# Mutating a minibinder against ribonuclease VapC

The target is the bacterial ribonuclease VapC: MKDSDKVLVDTSAWIEFFRKKAPYHKAVLELIDSTRICCTGIVLAGLIQGAKSQQEVDVLKEFLQVFDFLPDSTELWEKAGELSRVLRQKGKTIGLSYCYISVVVHANNVQLLTLDKHFEIIGKEIELNLYSFT

The starting binder is: SDDEEKFDIMFLIPLLLKVIDILFKKLREAAKNGNESDSEAMKAMMDKIEKAIDKLKEMMKDVKDSEEMKKLKEEFRKLEEEIEEAFKEYEEEQ

Predicted starting complex, target first:
């Protein structure tokens, strides 16, 4: 049985947490304390891409590696490519990384915590469980 | 957006302290299960905690004391005492 109460926190939401911005800071802390966080490689890569020093990279890796990582696979990347293609055929150009995150979240029946409105558009094509505050 | 990419040491220290806290909780749960097949995993986890503690101590070494830093140091001291006691108990059971 997949753990449907788990939440994948994307790069945008992690950045809000690191900056102590409400409502994300409180929400992420609660998810950490209740052991509800999951992660994926593309989110870790996004955070590393933004780091300014090796010390920042090292600490970010240490931090995110304490959470369960949802598995990557060639099949998931294939599904992300198909989703991107379908969206483009409907006039919506959405980057592959958003499609991959969406496919991972959908396949694992987990929630997604994000600030990025691209996921609202994707949610019209595949079922996405977007995290709701409250 | 360029401002979003800079983290200062006063951000990284609490984050690493949270790492240590989480890893220690995982260690305690593994120890409660008492599974011999997990012995290598337990030792790997203990090593990871020790390395994170060493890194945190190094990061704190050059930071000026503030009220925030004093609070972080006290939180760390308490956590480190619990960890040392737990490591001692685990090693005695081996």
């Amino acid at each position: 049985m997949k753990d449907s109460d788990k939440v994948l926190v994307d790069t945008s939401a992690w950045i809000e947490f690191f900056r102590k911005k409400a409502p994300y800071h409180k929400a992420v802390l609660e998810l950490i304390d209740s052991t509800r966080i999951c992660c994926t490689g593309i989110v870790l890569a996004g955070l590393i891409q933004g780091a300014k020093s090796q010390q920042e990279v090292d600490v970010l890796k240490e931090f995110l590696q304490v959470f369960d990582f949802l598995p990557d696979s060639t099949e998931l990347w294939e599904k992300a490519g198909e989703l991107s293609r379908v969206l483009r055929q409907k006039g919506k150009t959405i980057g592959l990384s958003y499609c991959y995150i969406s496919v991972v979240v959908h396949a694992n029946n987990v929630q997604l915590l994000t600030l990025d409105k691209h996921f609202e558009i994707i949610g019209k094509e595949i079922e996405l469980n977007l995290y709701s505050f409250t | 957006s360029d401002d979003e990419e800079k983290f200062d040491i006063m951000f990284l220290i609490p984050l690493l302290l949270k790492v240590i806290d989480i890893l220690f909780k995982k260690l305690r749960e593994a120890a409660k299960n008492g599974n011999e097949s997990d012995s290598e995993a337990m030792k790997a986890m203990m090593d990871k905690i020790e390395k994170a503690i060493d890194k945190l101590k190094e990061m704190m070494k050059d930071v000026k004391d503030s009220e925030e830093m004093k609070k972080l140091k006290e939180e760390f001291r308490k956590l480190e005492e619990e960890i040392e006691e737990a490591f001692k108990e685990y090693e005695e059971e081996q």

Every verdict here on stronger, weaker or unchanged binding, like every structure, is computed rather than measured.

## The binder's first helix and the loop leading into it

Should the binder mutant L12E/K55Q be considered a downgrade from the starting design? Yes, a predicted downgrade. Binder L12, in the first helix, rests against target Q55, E56 and V59, while binder K55, in the second, forms a salt bridge with target E62. The mutant cannot be placed reliably, but an acid beside target E56 and the removal of a charge pair are both plausible costs.

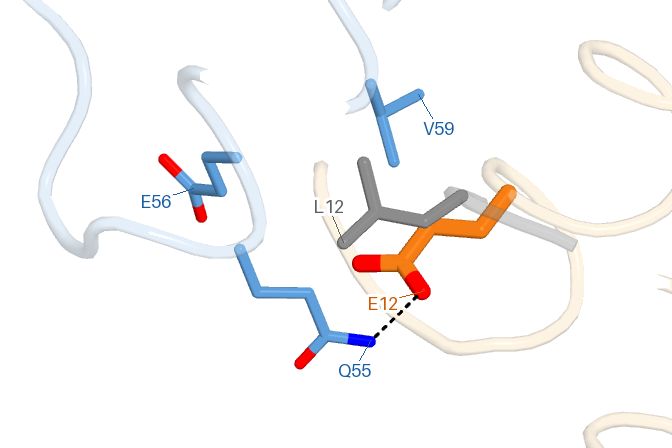
L12E beside target Q55, E56 and V59, with the old side chain gray, the new one orange and target residues blue. Each close-up shows one of several predicted models, with close polar atoms joined by dashes; the description keeps to bonds found in a majority of the models.

Does the binder bind the target better with E5M/V19N? No, it is predicted to bind worse. In the binder's loop, E5 only grazes target R19, whereas M5 meets target I15 and F18 in a shifted pose. Binder V19 lies against target F63 and V66, but the polar N19 keeps only V66, and binder L12 and L15 also lose contacts. These losses may outweigh the loop's gains.

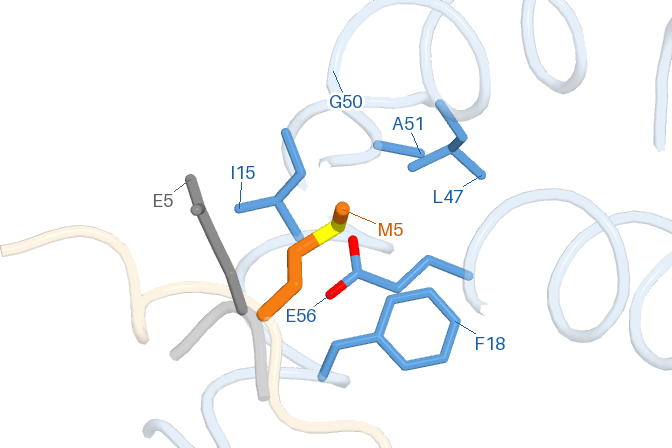
E5M near target I15, F18 and L47, with the old binder laid onto the new pose.

Would F11M/L12Y count as an affinity-maturing change? No, it erodes predicted affinity. Binder F11 originally touches target F18, and the mutant has no dependable placement. Tyrosine may be too bulky for the leucine's place beside target V59, though the two effects cannot be separated.

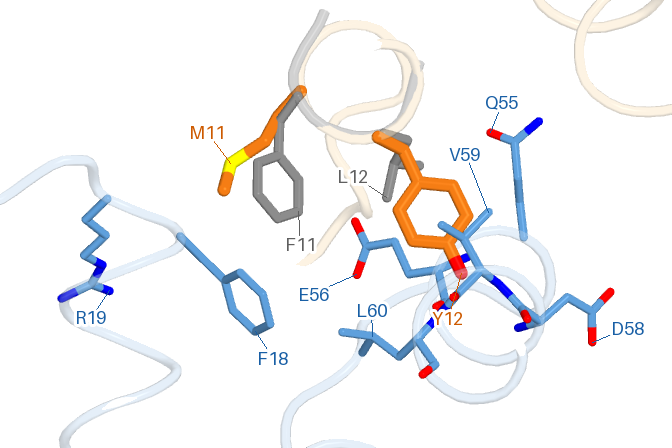
F11M/L12Y laid onto the earlier pose, near target F18, Q55, E56 and V59.

Is F7L/M59S a downgrade from the best design so far, still the starting sequence? Yes, it is modelled as one. Binder F7, in the loop, lies against target F18 and E56, and binder M59 reaches target V59 from the second helix. The new contacts are uncertain, but both mutations reduce the nonpolar surface available for burial.

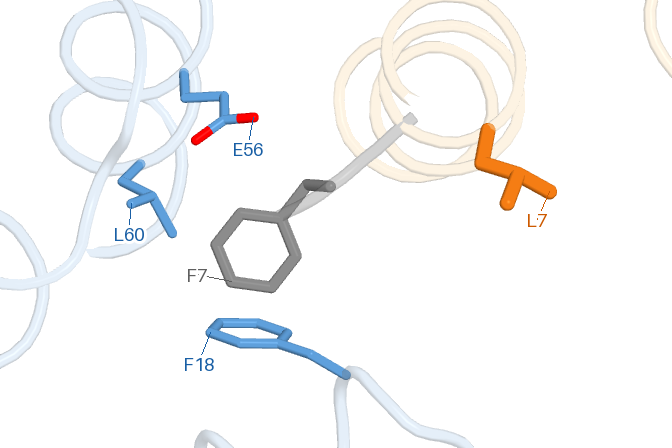
F7L laid onto the earlier pose, beside target F18, E56 and L60.

Does E4K/L15E improve binding? No, predicted binding is worse. Binder E4 only brushes target R19, but binder L15 nestles among target F18, V59 and F63. With no reliable structure for the mutant, the likeliest explanation is the cost of burying a charge in that hydrophobic patch.

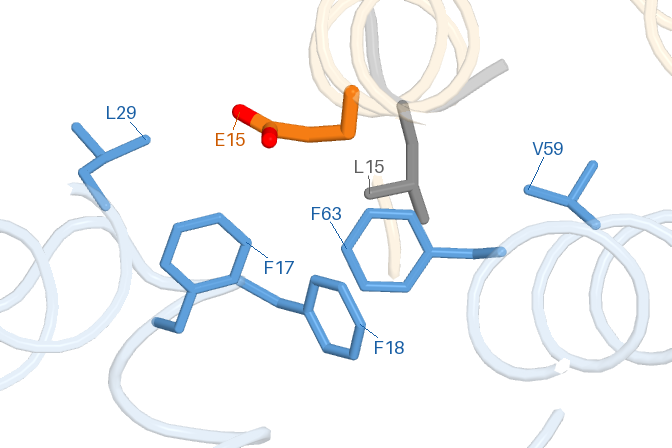
L15E among target F17, F18, L29, V59 and F63.

## Around the target's F18, F63 and V66

Would V19I/K26L mature affinity? No, computed affinity falls. Binder K26, farther along the first helix, donates a hydrogen bond to the backbone of target V66, which a leucine side chain cannot do. Isoleucine also adds bulk beside target F63 and V66. Either could matter, and the mutant's position is unresolved.

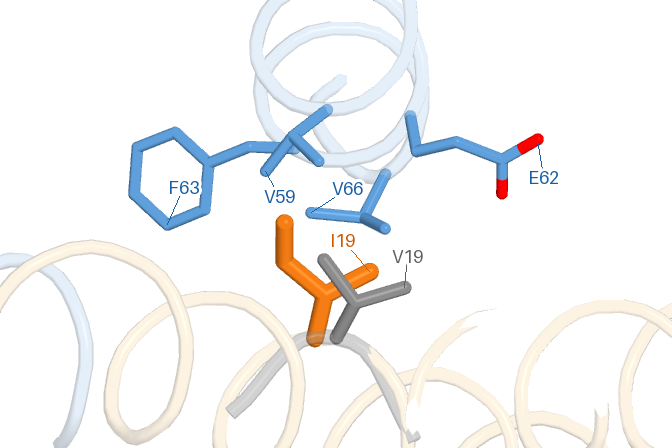
V19I laid onto the earlier pose, near target V59, E62, F63 and V66.

Should E5L/V19M be considered a step down? Yes, a predicted step down. Binder L5 finds no lasting partner, and binder M19 touches target E62 and F63 where valine touched F63 and V66. Although binder K18 gains contact with target I32, the result suggests that a longer side chain is no help at position 19.

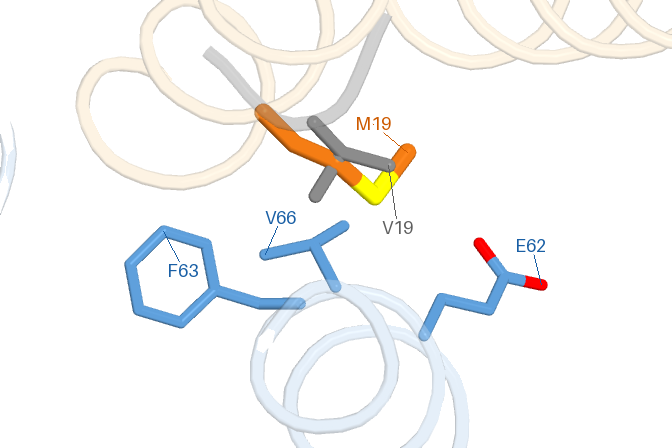
V19M beside target E62, F63 and V66.

Does the binder hold the target better with L23V/K26L? No, it is predicted to do far worse. Binder L23 and K26 both engage target V66, one by nonpolar contact and the other by a hydrogen bond. The mutant has no trustworthy pose, perhaps because shortening one side chain and removing the other's amine releases this end of the helix.

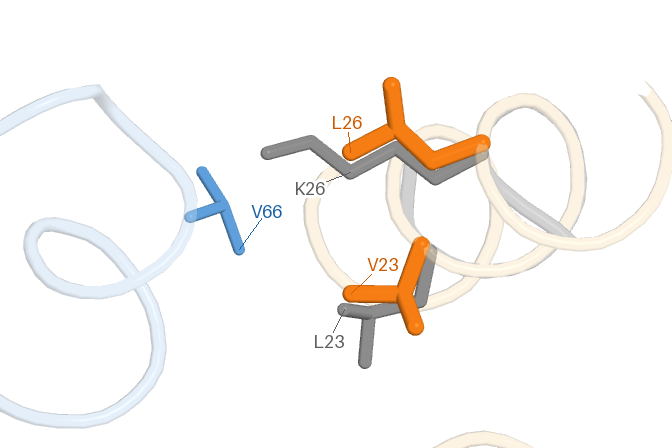
L23V/K26L laid onto the earlier pose, beside target V66.

Would K6N/L15E be an affinity-maturing change? No, expected affinity declines. Binder K6, in the loop, only skims target K52 and E56, and the mutant's contacts cannot be established. A second loss involving L15E, with a different companion, strengthens the inference that target F18, V59 and F63 need a nonpolar partner.

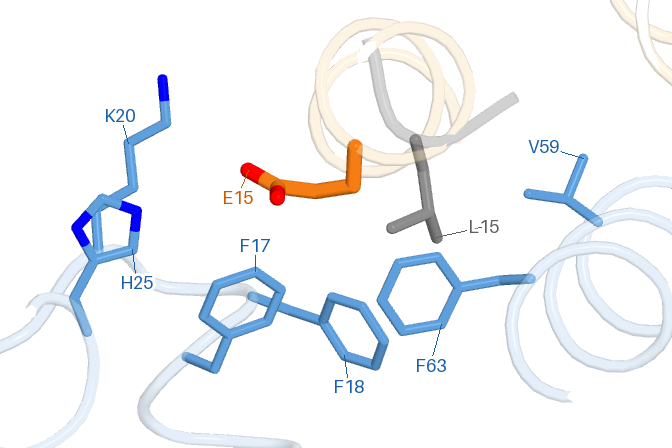
L15E near target F17, F18, K20, H25, V59 and F63.

Is F7L/K26E a downgrade from the best design so far? Yes, a computed downgrade. Binder L7 still meets target F18 and E56 and adds L60, but its backbone hydrogen bond to E56 is gone. Binder E26 loses the lysine's bond to target V66. The pose shifts and binder L12 and L15 give up contacts, which gains elsewhere apparently do not repay.

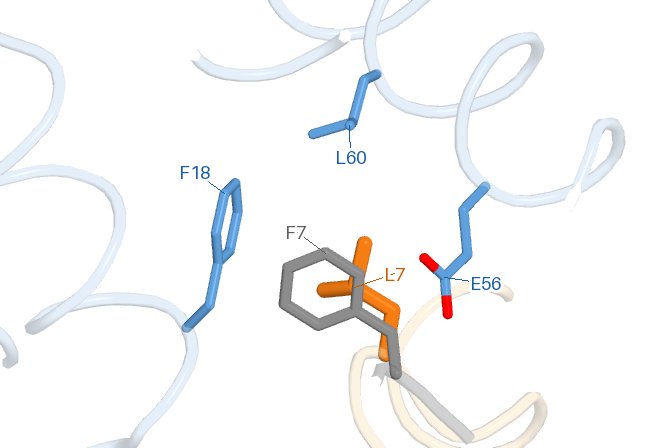
F7L beside target F18, E56 and L60.

## Where the binder's helices meet target V59

Does D21K/M59I make the binder bind better? No, modelled binding is worse. Binder position 21 has no steady partner with either residue, while I59 only grazes the target V59 that methionine rested on. Binder L15 loses target V59 too, and binder L12 loses target Q55 and E56. Despite new contacts elsewhere, methionine's reach seems useful.

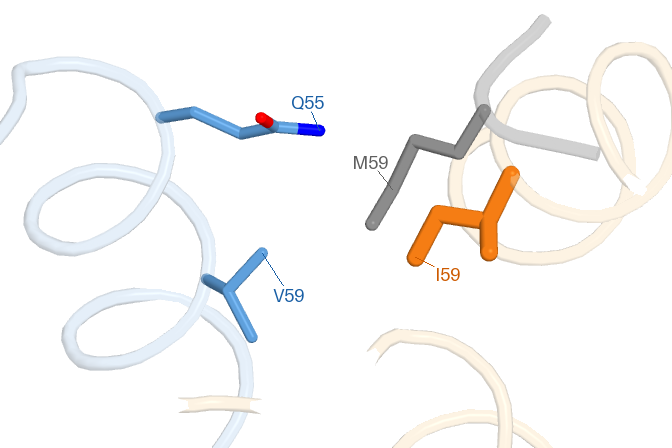
M59I beside target Q55 and V59.

Would V19D/M59S mature affinity? No, it erodes predicted affinity severely. The mutant cannot be positioned with confidence. In the original arrangement, aspartate would bring a charge against target F63 and V66, and serine would probably fall short of target V59, weakening neighboring parts of the same nonpolar surface.

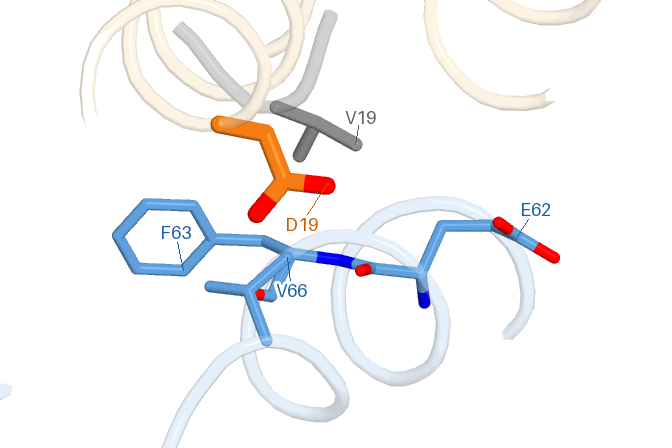
V19D beside target E62, F63 and V66.

Should F11M/L15D be regarded as a downgrade? Yes, the prediction makes it one. No reliable contacts emerge to replace those of binder F11 with target F18, or of binder L15 with target F18, V59 and F63. Aspartate at position 15 probably shares glutamate's difficulty, since a carboxylate is costly to remove from water.

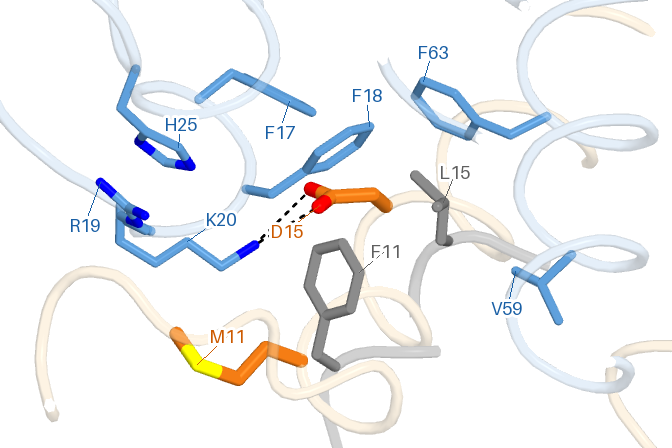
F11M/L15D near target F17, F18, V59 and F63.

Is binding better with L12K/L15I? No, it is predicted to be worse. Binder K12 hydrogen-bonds to target Q55 and keeps V59, but leaves E56. Binder I15 retains target F18 and F63, yet both it and binder M59 lose target V59. Poorer coverage of that valine may explain the result.

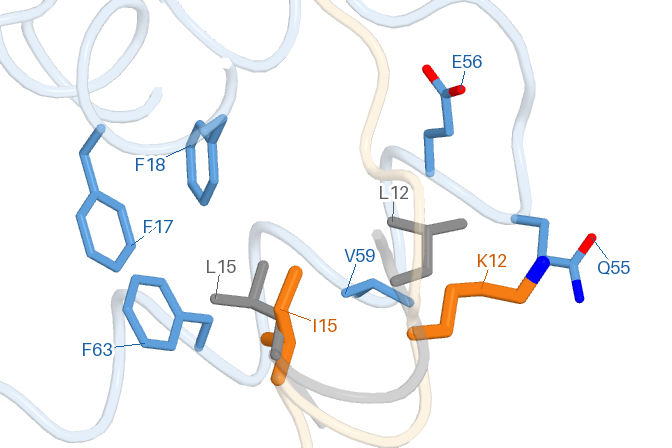
L12K/L15I among target F18, Q55, E56, V59 and F63.

Would M59S/E68Q count as affinity maturation? No, computed affinity drops. Binder E68, in the third helix, has no steady contact with the target, so suspicion falls on removing the methionine that reaches target V59. The mutant's placement is uncertain, however, and an indirect effect of E68Q remains possible.

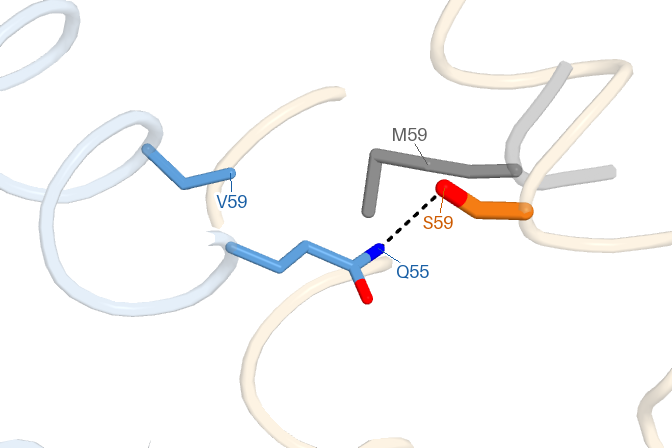
M59S beside target Q55 and V59.

## The edges of the interface

Is E5D/I22D a downgrade from the best design so far, which remains the starting sequence? Yes, a predicted downgrade. Binder position 5 trades a glancing contact with target R19 for one with F18. Binder I22 rests on target V66, whereas D22 only brushes target D33 and T35 in a shifted pose. Losing that hydrophobic contact is a plausible cause.

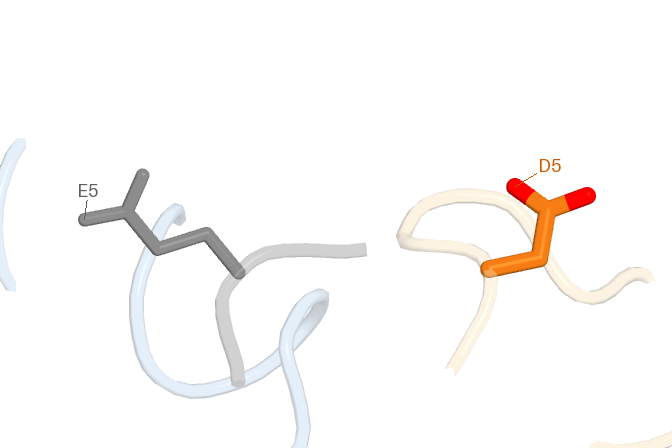
E5D with the old binder laid onto the new pose and no target residue close enough to draw.

Does the binder bind the target better with F11N/P14E? Yes, it is predicted to bind far better, and both mutations are carried forward. Binder P14 has no steady partner, but E14 forms a salt bridge with target K20. Replacing proline may also steady the first helix by restoring a backbone hydrogen-bond donor. Binder N11 only grazes target F18, so the original ring appears dispensable. Elsewhere, binder F7 gains target L60, while binder K18 loses its salt bridge to target D33. Neither mutation is tested alone, so the credit belongs to the pair.

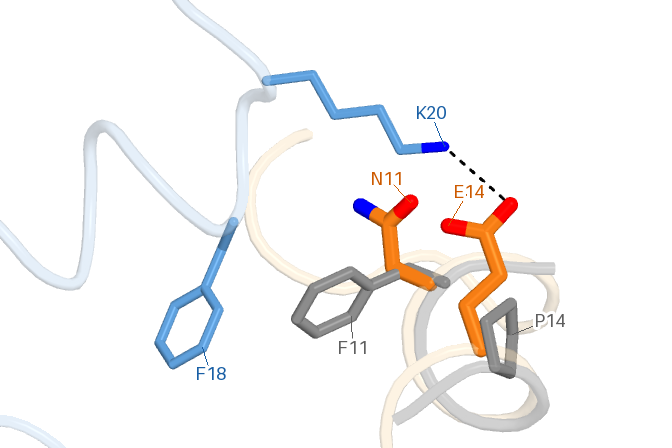
F11N/P14E beside target F18 and K20.

Would adding E4Q/V19A to this design be an affinity-maturing change? Yes, it matures predicted affinity, and both mutations are kept. Binder E4 only skims target K52, whereas Q4 settles against target I15, L47 and G50. It hydrogen-bonds to the backbone of target L47 and, through its own backbone, to target K52. A neutral amide is probably easier to bury here than a charge. Binder A19 retains valine's contact with target F63, and its small size may help accommodate the accompanying shift in pose. Binder D3 and F7 regain backbone hydrogen bonds to target R19 and E56, respectively, though F7 leaves target L60. Again, the mutations' shares cannot be separated.

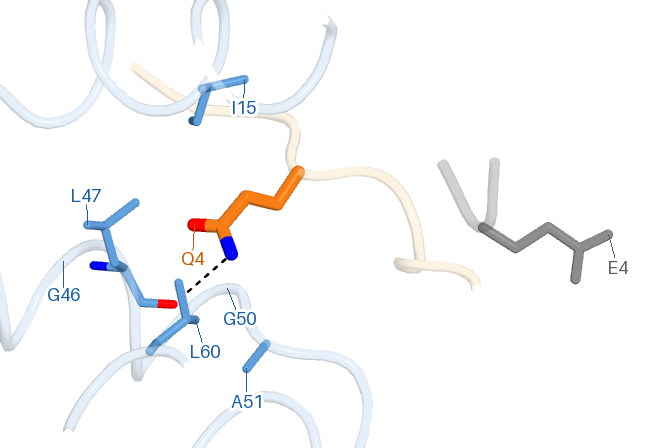
E4Q near target I15, L47 and G50, with the old binder laid onto the new pose.

## The whole interface

The best design overall carries E4Q/F11N/P14E/V19A. Its interface is modelled with confidence, and it is predicted to bind far better than the start.

Its sequence is: SDDQEKFDIMNLIELLLKAIDILFKKLREAAKNGNESDSEAMKAMMDKIEKAIDKLKEMMKDVKDSEEMKKLKEEFRKLEEEIEEAFKEYEEEQ

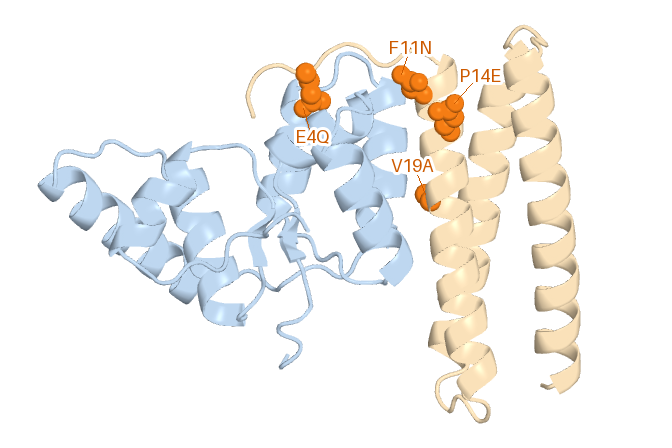
The whole final complex, with the target pale blue, the binder pale orange and side chains that differ from the start as orange spheres.

What does this target want from a binder? The predictions favor a nonpolar face over target F18, V59, F63 and V66, supplied by binder F7, L12, L15, I22 and L23, with a small alanine at 19 and a long methionine at 59. Around it they favor well-placed polar groups: binder Q4 at the backbone of target L47, binder E14 opposite target K20, and binder K26 at the backbone of target V66 and the charge of target D68. Binder E5 pairs with target R19, and binder position 11 can be polar.

Because every mutation comes with a companion, the advice for single positions is an inference. The predictions argue against charges at binder position 12, acids at 15, 19 or 22, extra bulk at 12 or 19, smaller or shorter side chains at 7, 23 or 59, and giving up the lysine at 26. They favor keeping the hydrophobic center covered while adding hydrogen bonds and salt bridges at its edges.